# A nanobody against a fly 6-pyruvoyl tetrahydrobiopterin synthase-like protein

We start with a 113-residue nanobody, modelled against helices and neighbouring loops of a 6-pyruvoyl tetrahydrobiopterin synthase-like protein from Cyclorrhapha. Every structure and binding outcome here comes from computation rather than experiment.

The target: MYTSIAFLTRRETFSACHRLNSQYLTAEENRETYGKCNNKNGHGHNYIVKVTVRGPIDPRTGMVMNINDLKGAMNAVITKTLDHKNLDIDVDYFEKIPSSMENISVYIWDKLSINLKNPELLYEIEIHETEKNSVVYRGPYLQNGAYTNGNGHRCRIISRNGNLTSESE

The starting design: DVQLVESGGGLVQPGGSLRLSCAASESIFKNYPMAWYRQGPGEQRELVAVIYGEDFAIYADSVKGRFTISRDNAKNMVYLLMSNLRPEDTAVYYCNRRNYVPWGQGTQVTVSS

Predicted complex (target, then binder):
Amino acid sequence: MYTSIAFLTRRETFSACHRLNSQYLTAEENRETYGKCNNKNGHGHNYIVKVTVRGPIDPRTGMVMNINDLKGAMNAVITKTLDHKNLDIDVDYFEKIPSSMENISVYIWDKLSINLKNPELLYEIEIHETEKNSVVYRGPYLQNGAYTNGNGHRCRIISRNGNLTSESE
Amino acid sequence: DVQLVESGGGLVQPGGSLRLSCAASESIFKNYPMAWYRQGPGEQRELVAVIYGEDFAIYADSVKGRFTISRDNAKNMVYLLMSNLRPEDTAVYYCNRRNYVPWGQGTQVTVSS
Repeated sequence: MYTSIAFLTRRETFSACHRLNSQYLTAEENRETYGKCNNKNGHGHNYIVKVTVRGPIDPRTGMVMNINDLKGAMNAVITKTLDHKNLDIDVDYFEKIPSSMENISVYIWDKLSINLKNPELLYEIEIHETEKNSVVYRGPYLQNGAYTNGNGHRCRIISRNGNLTSESE
Repeated sequence: DVQLVESGGGLVQPGGSLRLSCAASESIFKNYPMAWYRQGPGEQRELVAVIYGEDFAIYADSVKGRFTISRDNAKNMVYLLMSNLRPEDTAVYYCNRRNYVPWGQGTQVTVSS
């Protein structure tokens, strides 16, 4: 039987301030690494976050995922925990982790994976910090790029490991 | 404040089993995915398994079907049940929250005849 696969994307925005600084670098290394982004008083961005889930279209509902479930999870993770925050002070995750776009994408992925009813459908987080700079994150790298479930069976769907372009492995 | 304490390692013959345990502080554990990593001699630390909620986990291909990660959210504990162990599984095993920089001491697993 032929299974139709679709991507469902929901976009949200949030505003936050931060400073790029690592406690594992010297002050000089921080200034050299982060440049203007290391300014002690911080700076702000209006972030755009796109969350994509991928999977078979359920023939009973016509959906990959209920969009209200995705909306609710994104509200709980993005809006409630990141919006109008100082990422480094107000969000425990970033106390010891630099609040780079890359690390923000991992945070959102990990929190969505707990908040979604069907976290195996999570495919991609895309974050824009400015109109020119973005990060795409597709979940943790595991050797050979595959998921397995908690009982050791390979959880094989075309998009479940968060990497559509790696479908061929 | 005890951050991350791994235990349960040891010497085991090929084909044997071990169960690793990890006690984590609530601030590290609560409402975050937890993971096991391992580092063999002269190798970089590699991700072995991630547990998101009690029912959803992912595994490296090298351990799939042999290892099972689980968590007890009431006790802030993470476990790794390792079966059918092979010499290449020899490593120091660490638990951590992803992207958390401080590490525990780890627990040594040695698979040798």

We number each chain sequentially, without an antibody scheme. In the binder's CDR1, Tyr32 rests on target Tyr93 and Lys111. In CDR2, Tyr52 meets target Ser113, and Phe56 covers target Pro119 and Glu120. CDR3 reaches target Tyr24, Tyr93, Asn103 and Asp110. Each step mutates the best binder so far, which we call the baseline.

## Step 1: phenylalanine 56 to arginine, alanine 57 to serine, valine 101 to aspartate

Phe56 lies against target Pro119 and Glu120, Val101 meets target Tyr24, and Ala57 has no steady partner. Predicted binding heads sharply downward, and no reliable pose emerges. Putting charges at nonpolar contacts may be the cost.

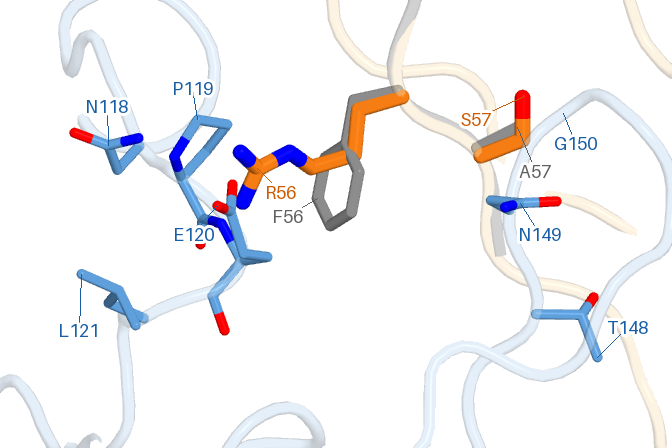
Phenylalanine 56 to arginine and alanine 57 to serine, overlaid on the baseline pose near target Pro119 and Glu120, with old side chains gray, new ones orange and target residues blue. Throughout, dashed lines are the polar contacts of just the one model drawn; the text follows the consensus of the predictions, so the two can differ.

## Step 2: tyrosine 32 to histidine, proline 33 to serine, tyrosine 52 to serine

Tyr32 touches target Tyr93 and Lys111, Pro33 target Asp110 and Ile114, and Tyr52 target Ser113. The computed change in binding is a large decrease. The variant cannot be placed with confidence, perhaps because smaller, polar side chains cover the helix poorly.

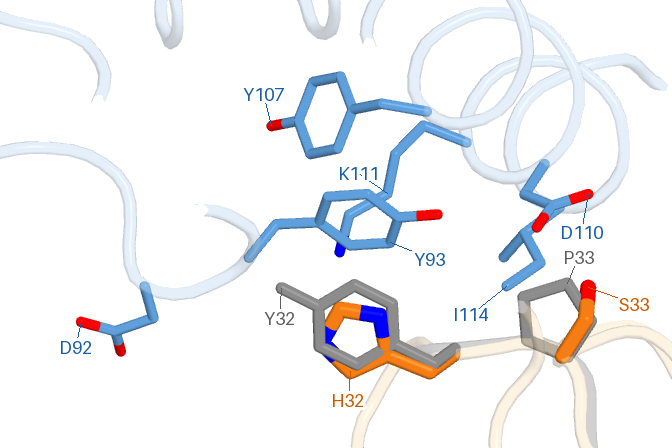
Tyrosine 32 to histidine and proline 33 to serine, overlaid on the baseline pose near target Tyr93 and Asp110.

## Step 3: tyrosine 32 to methionine, tyrosine 52 to methionine, phenylalanine 56 to leucine

Together these rings cover target Tyr93, Lys111, Ser113, Pro119 and Glu120. Relative to the baseline, the modelled interaction is far weaker. No convincing pose remains, suggesting that hydrophobicity alone cannot stand in for flat aromatic surfaces.

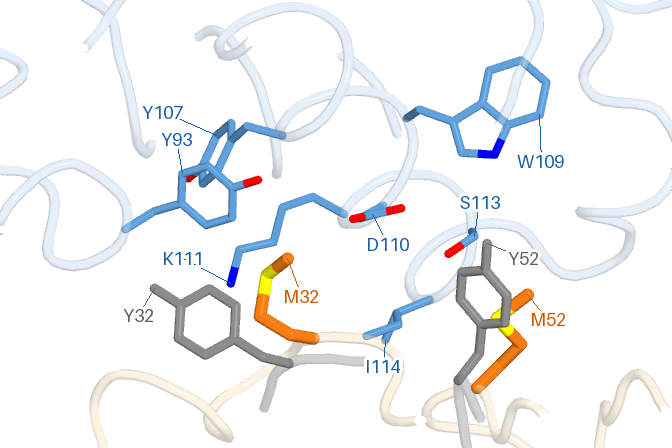
Tyrosine 32 to methionine and tyrosine 52 to methionine, near target Tyr93, Lys111 and Ser113.

## Step 4: alanine 57 to serine, arginine 98 to proline, tyrosine 100 to tryptophan

Arg98 forms a salt bridge with target Asp110, hydrogen-bonds to target Tyr137 and leans on target Pro140. Tyr100 grazes target Lys96 and Ile97, while Ala57 makes no lasting contact. The predicted effect on binding is positive, and all three mutations enter the baseline.

Trp100 now rests on target Lys96, while Pro98 only brushes target Tyr93, and Ser57 target Ser159. The binder shifts: Tyr52 gains packing on target Trp109 and Asp110, and Phe56 on target Ser113. Pro33, Ile58 and Asp61 lose their packing on target Ile114, Leu142 and Asn144, respectively. Proline may stiffen CDR3 while tryptophan adds surface, but we cannot credit any one mutation.

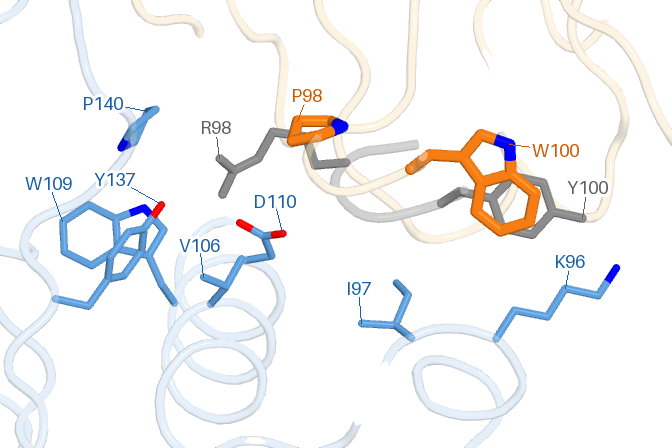
Arginine 98 to proline and tyrosine 100 to tryptophan, near target Lys96, Asp110 and Tyr137.

## Step 5: phenylalanine 56 to asparagine, tyrosine 59 to leucine, asparagine 99 to phenylalanine

Phe56 covers target Ser113, Pro119 and Glu120, Tyr59 skims target Leu142 and Ser159, and Asn99 hydrogen-bonds to target Tyr93 and Asn103. This variant is a far weaker predicted binder than the baseline. Its placement is uncertain; phenylalanine cannot make Asn99's side-chain hydrogen bonds, and losing the ring at 56 probably adds to the cost.

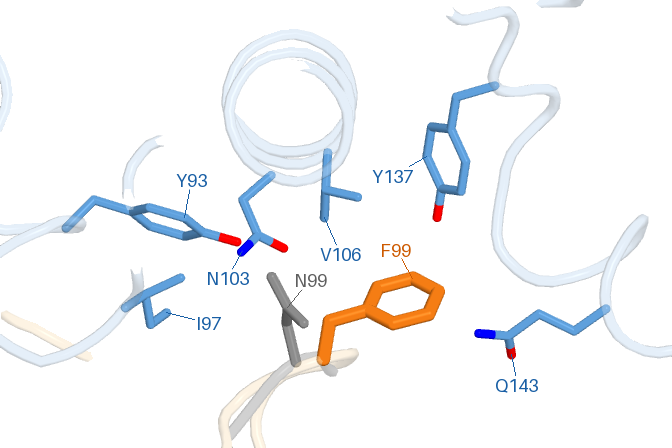
Asparagine 99 to phenylalanine, near target Tyr93 and Asn103.

## Step 6: tyrosine 32 to phenylalanine, phenylalanine 56 to lysine, isoleucine 58 to leucine

Besides packing, Tyr32 now hydrogen-bonds to the backbone of target Tyr93. Phe56 occupies the patch around target Pro119, and Ile58 grazes target Leu142 and Ile158. With these mutations, expected affinity falls steeply. We get no dependable pose, possibly because Tyr32's hydroxyl and Phe56's ring disappear together.

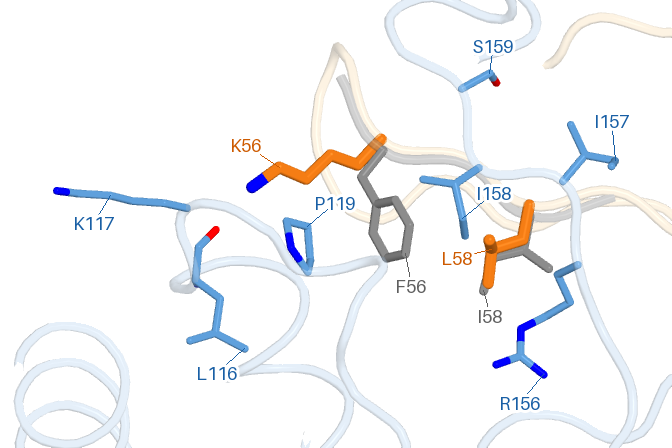
Phenylalanine 56 to lysine and isoleucine 58 to leucine, overlaid on the baseline pose near target Pro119 and Ile158.

## Step 7: tyrosine 52 to methionine, aspartate 55 to glutamate, tryptophan 100 to glutamate

Tyr52 lies against target Trp109, Asp110 and Ser113, hydrogen-bonding to that tryptophan. Trp100 rests on target Lys96, and Asp55 has no regular partner. Predicted binding moves a long way downward.

Met52 keeps only target Ser113, Glu100 meets target Ile97, and Glu55 stays unengaged. In the shifted pose, Tyr32 and Asn99 lose their hydrogen bonds to target Tyr93. New contacts, including a bond from Asn99 to target Tyr137, apparently cannot compensate.

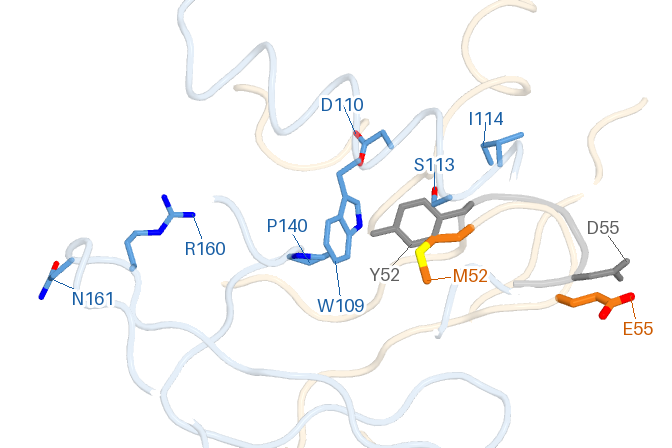
Tyrosine 52 to methionine and aspartate 55 to glutamate, near target Trp109, Ser113 and Arg160.

## Step 8: proline 33 to lysine, serine 57 to tyrosine, isoleucine 58 to aspartate

Pro33 sits against target Asp110, while Ser57 brushes target Ser159 and Ile58 skims target Leu142 and Ile158. Computed binding shows a large decrease, with no trustworthy pose. Lysine could in principle pair with that aspartate, but may not fit there, and a charge at 58 may suit its nonpolar neighbours poorly.

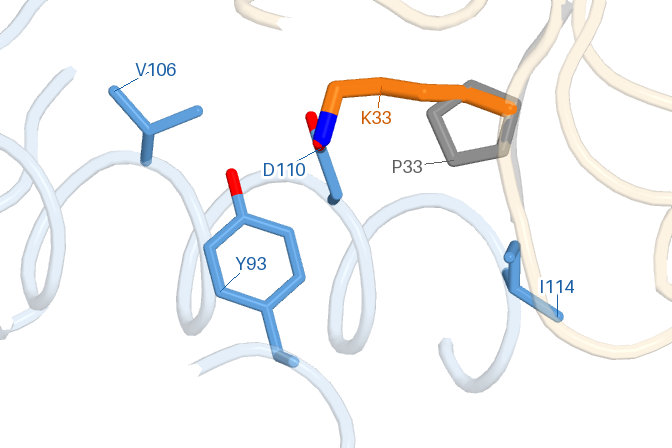
Proline 33 to lysine, overlaid on the baseline pose near target Asp110 and Ile114.

## Step 9: tyrosine 32 to lysine, serine 57 to glutamine

Tyr32 contacts target Tyr93 and Lys111, bonding to the former's backbone; Ser57 just reaches target Ser159. Compared with the baseline, the predicted interaction is much weaker.

Lys32 stays against target Tyr93 and makes a salt bridge with target Asp92, while Gln57 finds no steady partner. But the binder moves, and Asn99 loses its hydrogen bonds to target Tyr93 and Asn103. The new charge pair seems a poor trade.

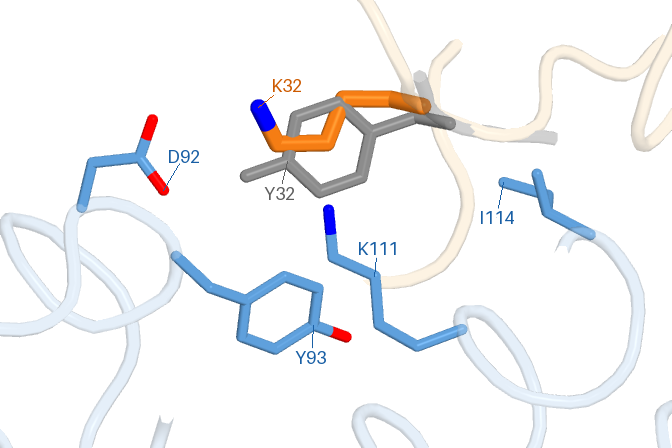
Tyrosine 32 to lysine, near target Asp92, Tyr93 and Lys111.

## Step 10: asparagine 31 to glycine, valine 101 to threonine

Asn31 hydrogen-bonds through its backbone to target Lys111, and Val101 lies against target Tyr24. The effect on modelled binding is positive, so both mutations join the baseline.

Gly31 and Thr101 preserve those contacts. As the pose adjusts, Tyr32 bonds to target Asp92 instead of the Tyr93 backbone, Phe56 leaves target Ser113, and Ile58 rests on target Pro140. Glycine may let CDR1 relax, and threonine adds polarity in valine's shape, but the contacts do not clearly explain the gain.

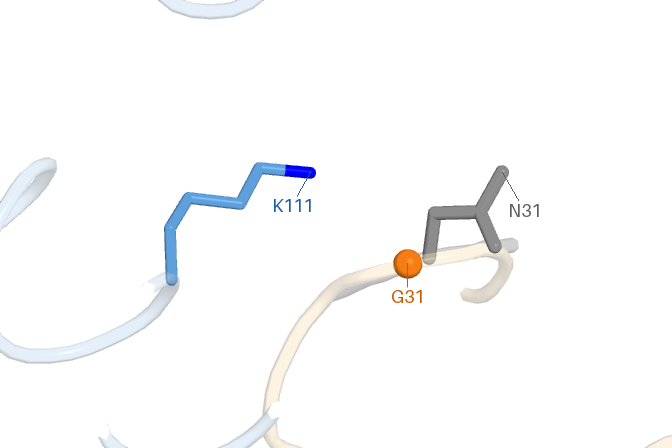
Asparagine 31 to glycine, beside target Lys111.

## Step 11: tyrosine 32 to phenylalanine, phenylalanine 56 to lysine, isoleucine 58 to leucine

This combination returns on the new baseline, where Tyr32 bonds to target Asp92, Phe56 covers target Pro119 and Glu120, and Ile58 meets target Pro140. It is again predicted to be a far weaker binder. The pose is unresolved, and the missing hydroxyl and ring remain plausible causes.

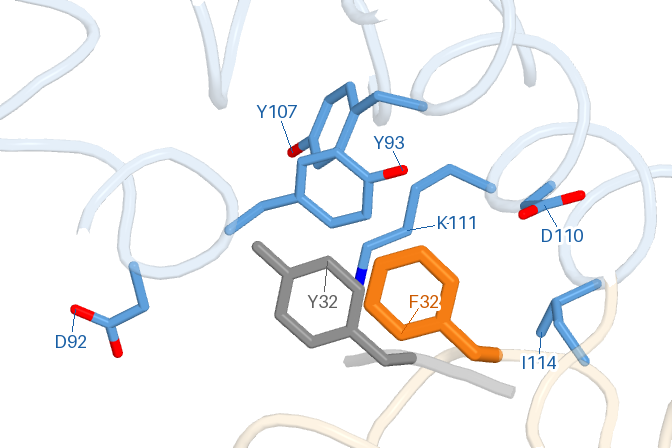
Tyrosine 32 to phenylalanine, near target Asp92, Tyr93 and Lys111.

## Step 12: tyrosine 32 to isoleucine, phenylalanine 56 to tyrosine, tyrosine 59 to isoleucine

Tyr32 engages target Asp92, Tyr93 and Lys111, Phe56 meets target Pro119 and Glu120, and Tyr59 grazes target Leu142. Here expected affinity drops sharply, leaving no credible pose. Isoleucine at 32 has neither ring nor hydroxyl, which may explain it, so we cannot judge tyrosine at 56 separately.

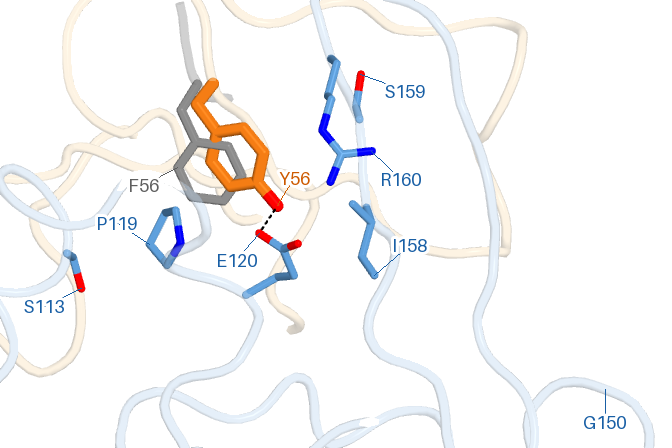
Phenylalanine 56 to tyrosine, near target Pro119 and Glu120.

## Step 13: glycine 31 to tryptophan, tyrosine 32 to glutamate, tryptophan 100 to leucine

Gly31's backbone bonds to target Lys111, Tyr32 bonds to target Asp92, and Trp100 now only skims target Lys96 and Ile97. Computed binding turns steeply downward. There is no reliable pose to inspect, but glutamate may repel the aspartate, and tryptophan may crowd CDR1.

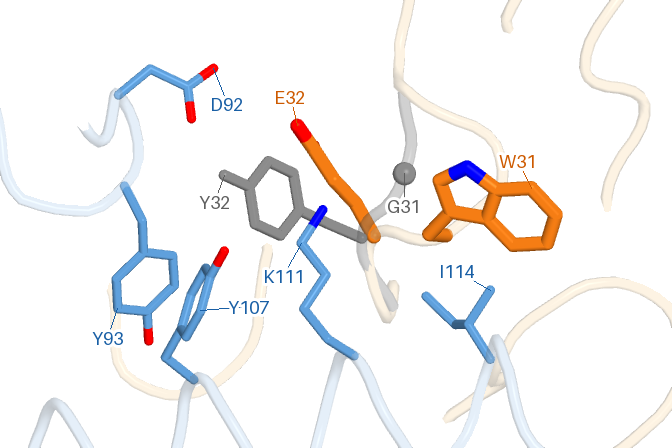
Glycine 31 to tryptophan and tyrosine 32 to glutamate, overlaid on the baseline pose near target Asp92 and Lys111.

## Step 14: tyrosine 32 to phenylalanine, threonine 101 to tyrosine

Tyr32 bonds to target Asp92 while lying on target Tyr93 and Lys111, and Thr101 meets target Tyr24. The predicted change in binding is a large decrease.

Both new rings keep the old packing partners, and a shift brings binder Glu46 against target Gln143. Phe32 cannot bond to the aspartate, which may matter, though the extra bulk at 101 could contribute too.

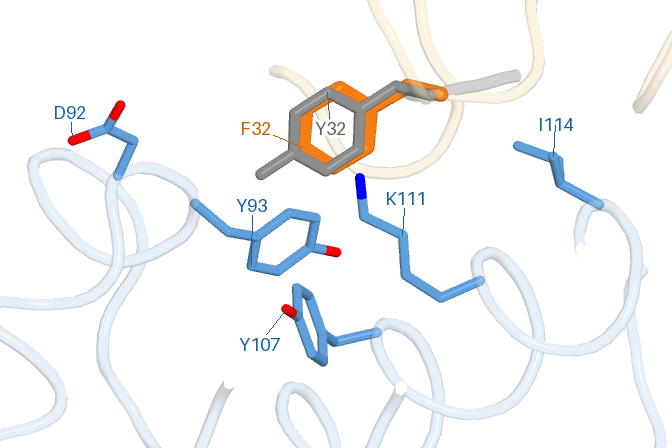
Tyrosine 32 to phenylalanine, beside target Asp92 and Tyr93.

## Step 15: tyrosine 59 to lysine, asparagine 99 to serine

Tyr59 lightly touches target Leu142, and Asn99 hydrogen-bonds to target Tyr93 and Asn103. Relative to the baseline, the modelled interaction is weaker.

Ser99 merely brushes target Tyr93 and Ile97, probably too short to keep those bonds. Binder Lys59 and Lys64 settle on target Ile157, but the shift takes Tyr52 off target Trp109 and Arg97 off target Tyr93.

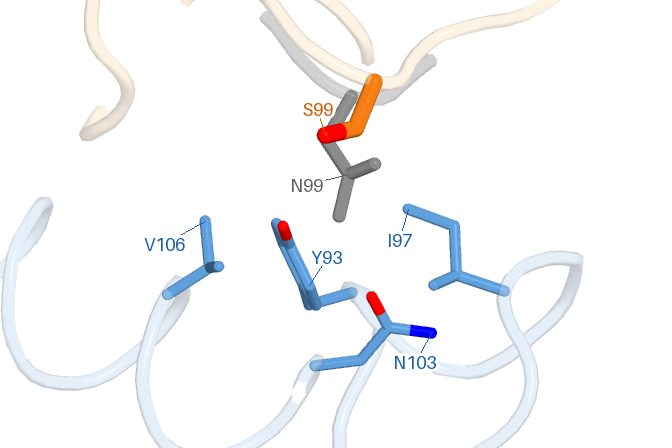
Asparagine 99 to serine, near target Tyr93, Ile97 and Asn103.

## Step 16: proline 33 to histidine, tyrosine 52 to threonine

Both residues touch target Asp110, and Tyr52 also engages target Trp109 and Ser113. The predicted effect on binding is strongly negative, and the binder has no clear placement. Histidine may crowd the helix, while threonine probably lacks tyrosine's reach.

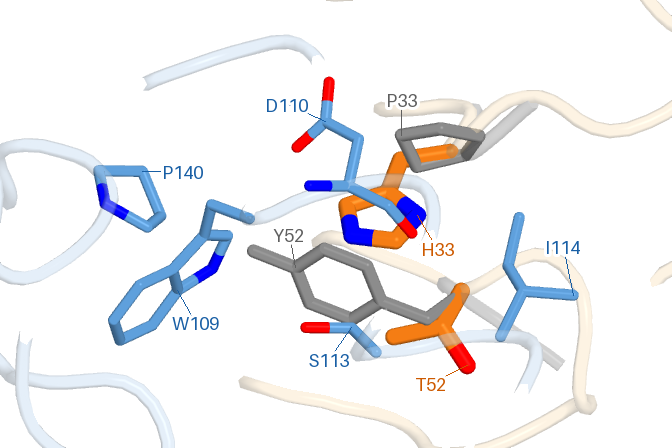
Proline 33 to histidine and tyrosine 52 to threonine, overlaid on the baseline pose near target Trp109 and Asp110.

## Step 17: tyrosine 32 to phenylalanine, isoleucine 58 to leucine

Tyr32 bonds to target Asp92 and lies against target Tyr93 and Lys111; Ile58 rests on target Pro140. The variant is computed to be a much weaker binder.

Both replacements keep their packing partners, but the hydrogen bond is gone, and the shifted Arg97 leaves target Tyr93. Together with step 14, this points toward Tyr32's hydroxyl, although its removal is never tested alone.

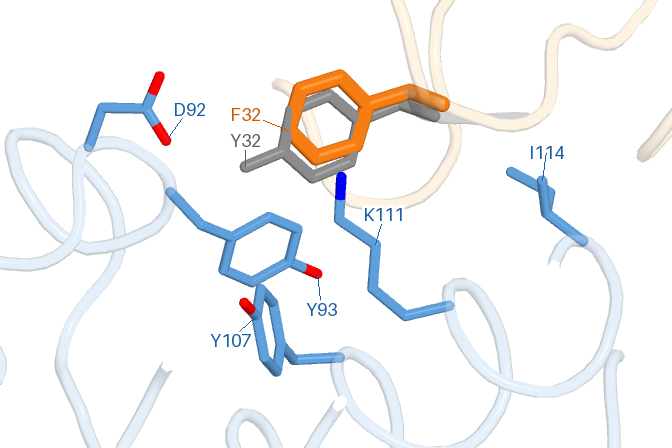
Tyrosine 32 to phenylalanine, among target Asp92, Tyr93 and Lys111.

## The final design and what this target wants

The best design is the baseline from step 10. It carries asparagine 31 to glycine, alanine 57 to serine, arginine 98 to proline, tyrosine 100 to tryptophan and valine 101 to threonine. Its predicted binding is far better than the starting design's, and its interface is modelled with confidence.

Its sequence: DVQLVESGGGLVQPGGSLRLSCAASESIFKGYPMAWYRQGPGEQRELVAVIYGEDFSIYADSVKGRFTISRDNAKNMVYLLMSNLRPEDTAVYYCNRPNWTPWGQGTQVTVSS

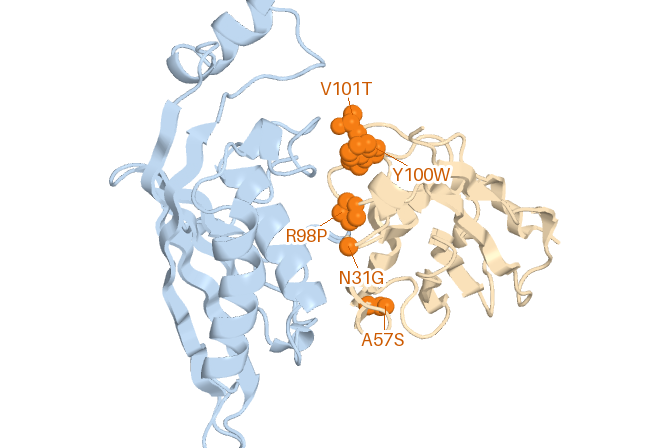
The final complex, with the target pale blue, the binder pale orange and side chains that differ from the start as orange spheres.

The predictions favor aromatic side chains along the target's helical surface: tyrosine at binder position 32 for target Asp92, Tyr93 and Lys111, tyrosine at 52 for target Trp109, Asp110 and Ser113, and phenylalanine at 56 for target Pro119 and Glu120. They also favor asparagine at 99, whose amide links target Tyr93 and Asn103.

Around these, Gly31's backbone holds target Lys111, compact Pro33 and Thr101 fit against target Asp110 and Tyr24, and Arg97 leans on target Tyr93. Nonpolar Leu47 and Ile58 cover target Pro140. Proline at 98 and tryptophan at 100 are favored in combination with serine at 57, even at the price of a salt bridge.

The predictions argue against removing the rings at 32, 52 and 56, dropping Tyr32's hydroxyl, replacing Asn99 or putting charges into packing positions. Since every step changes several residues, each of these preferences remains an inference.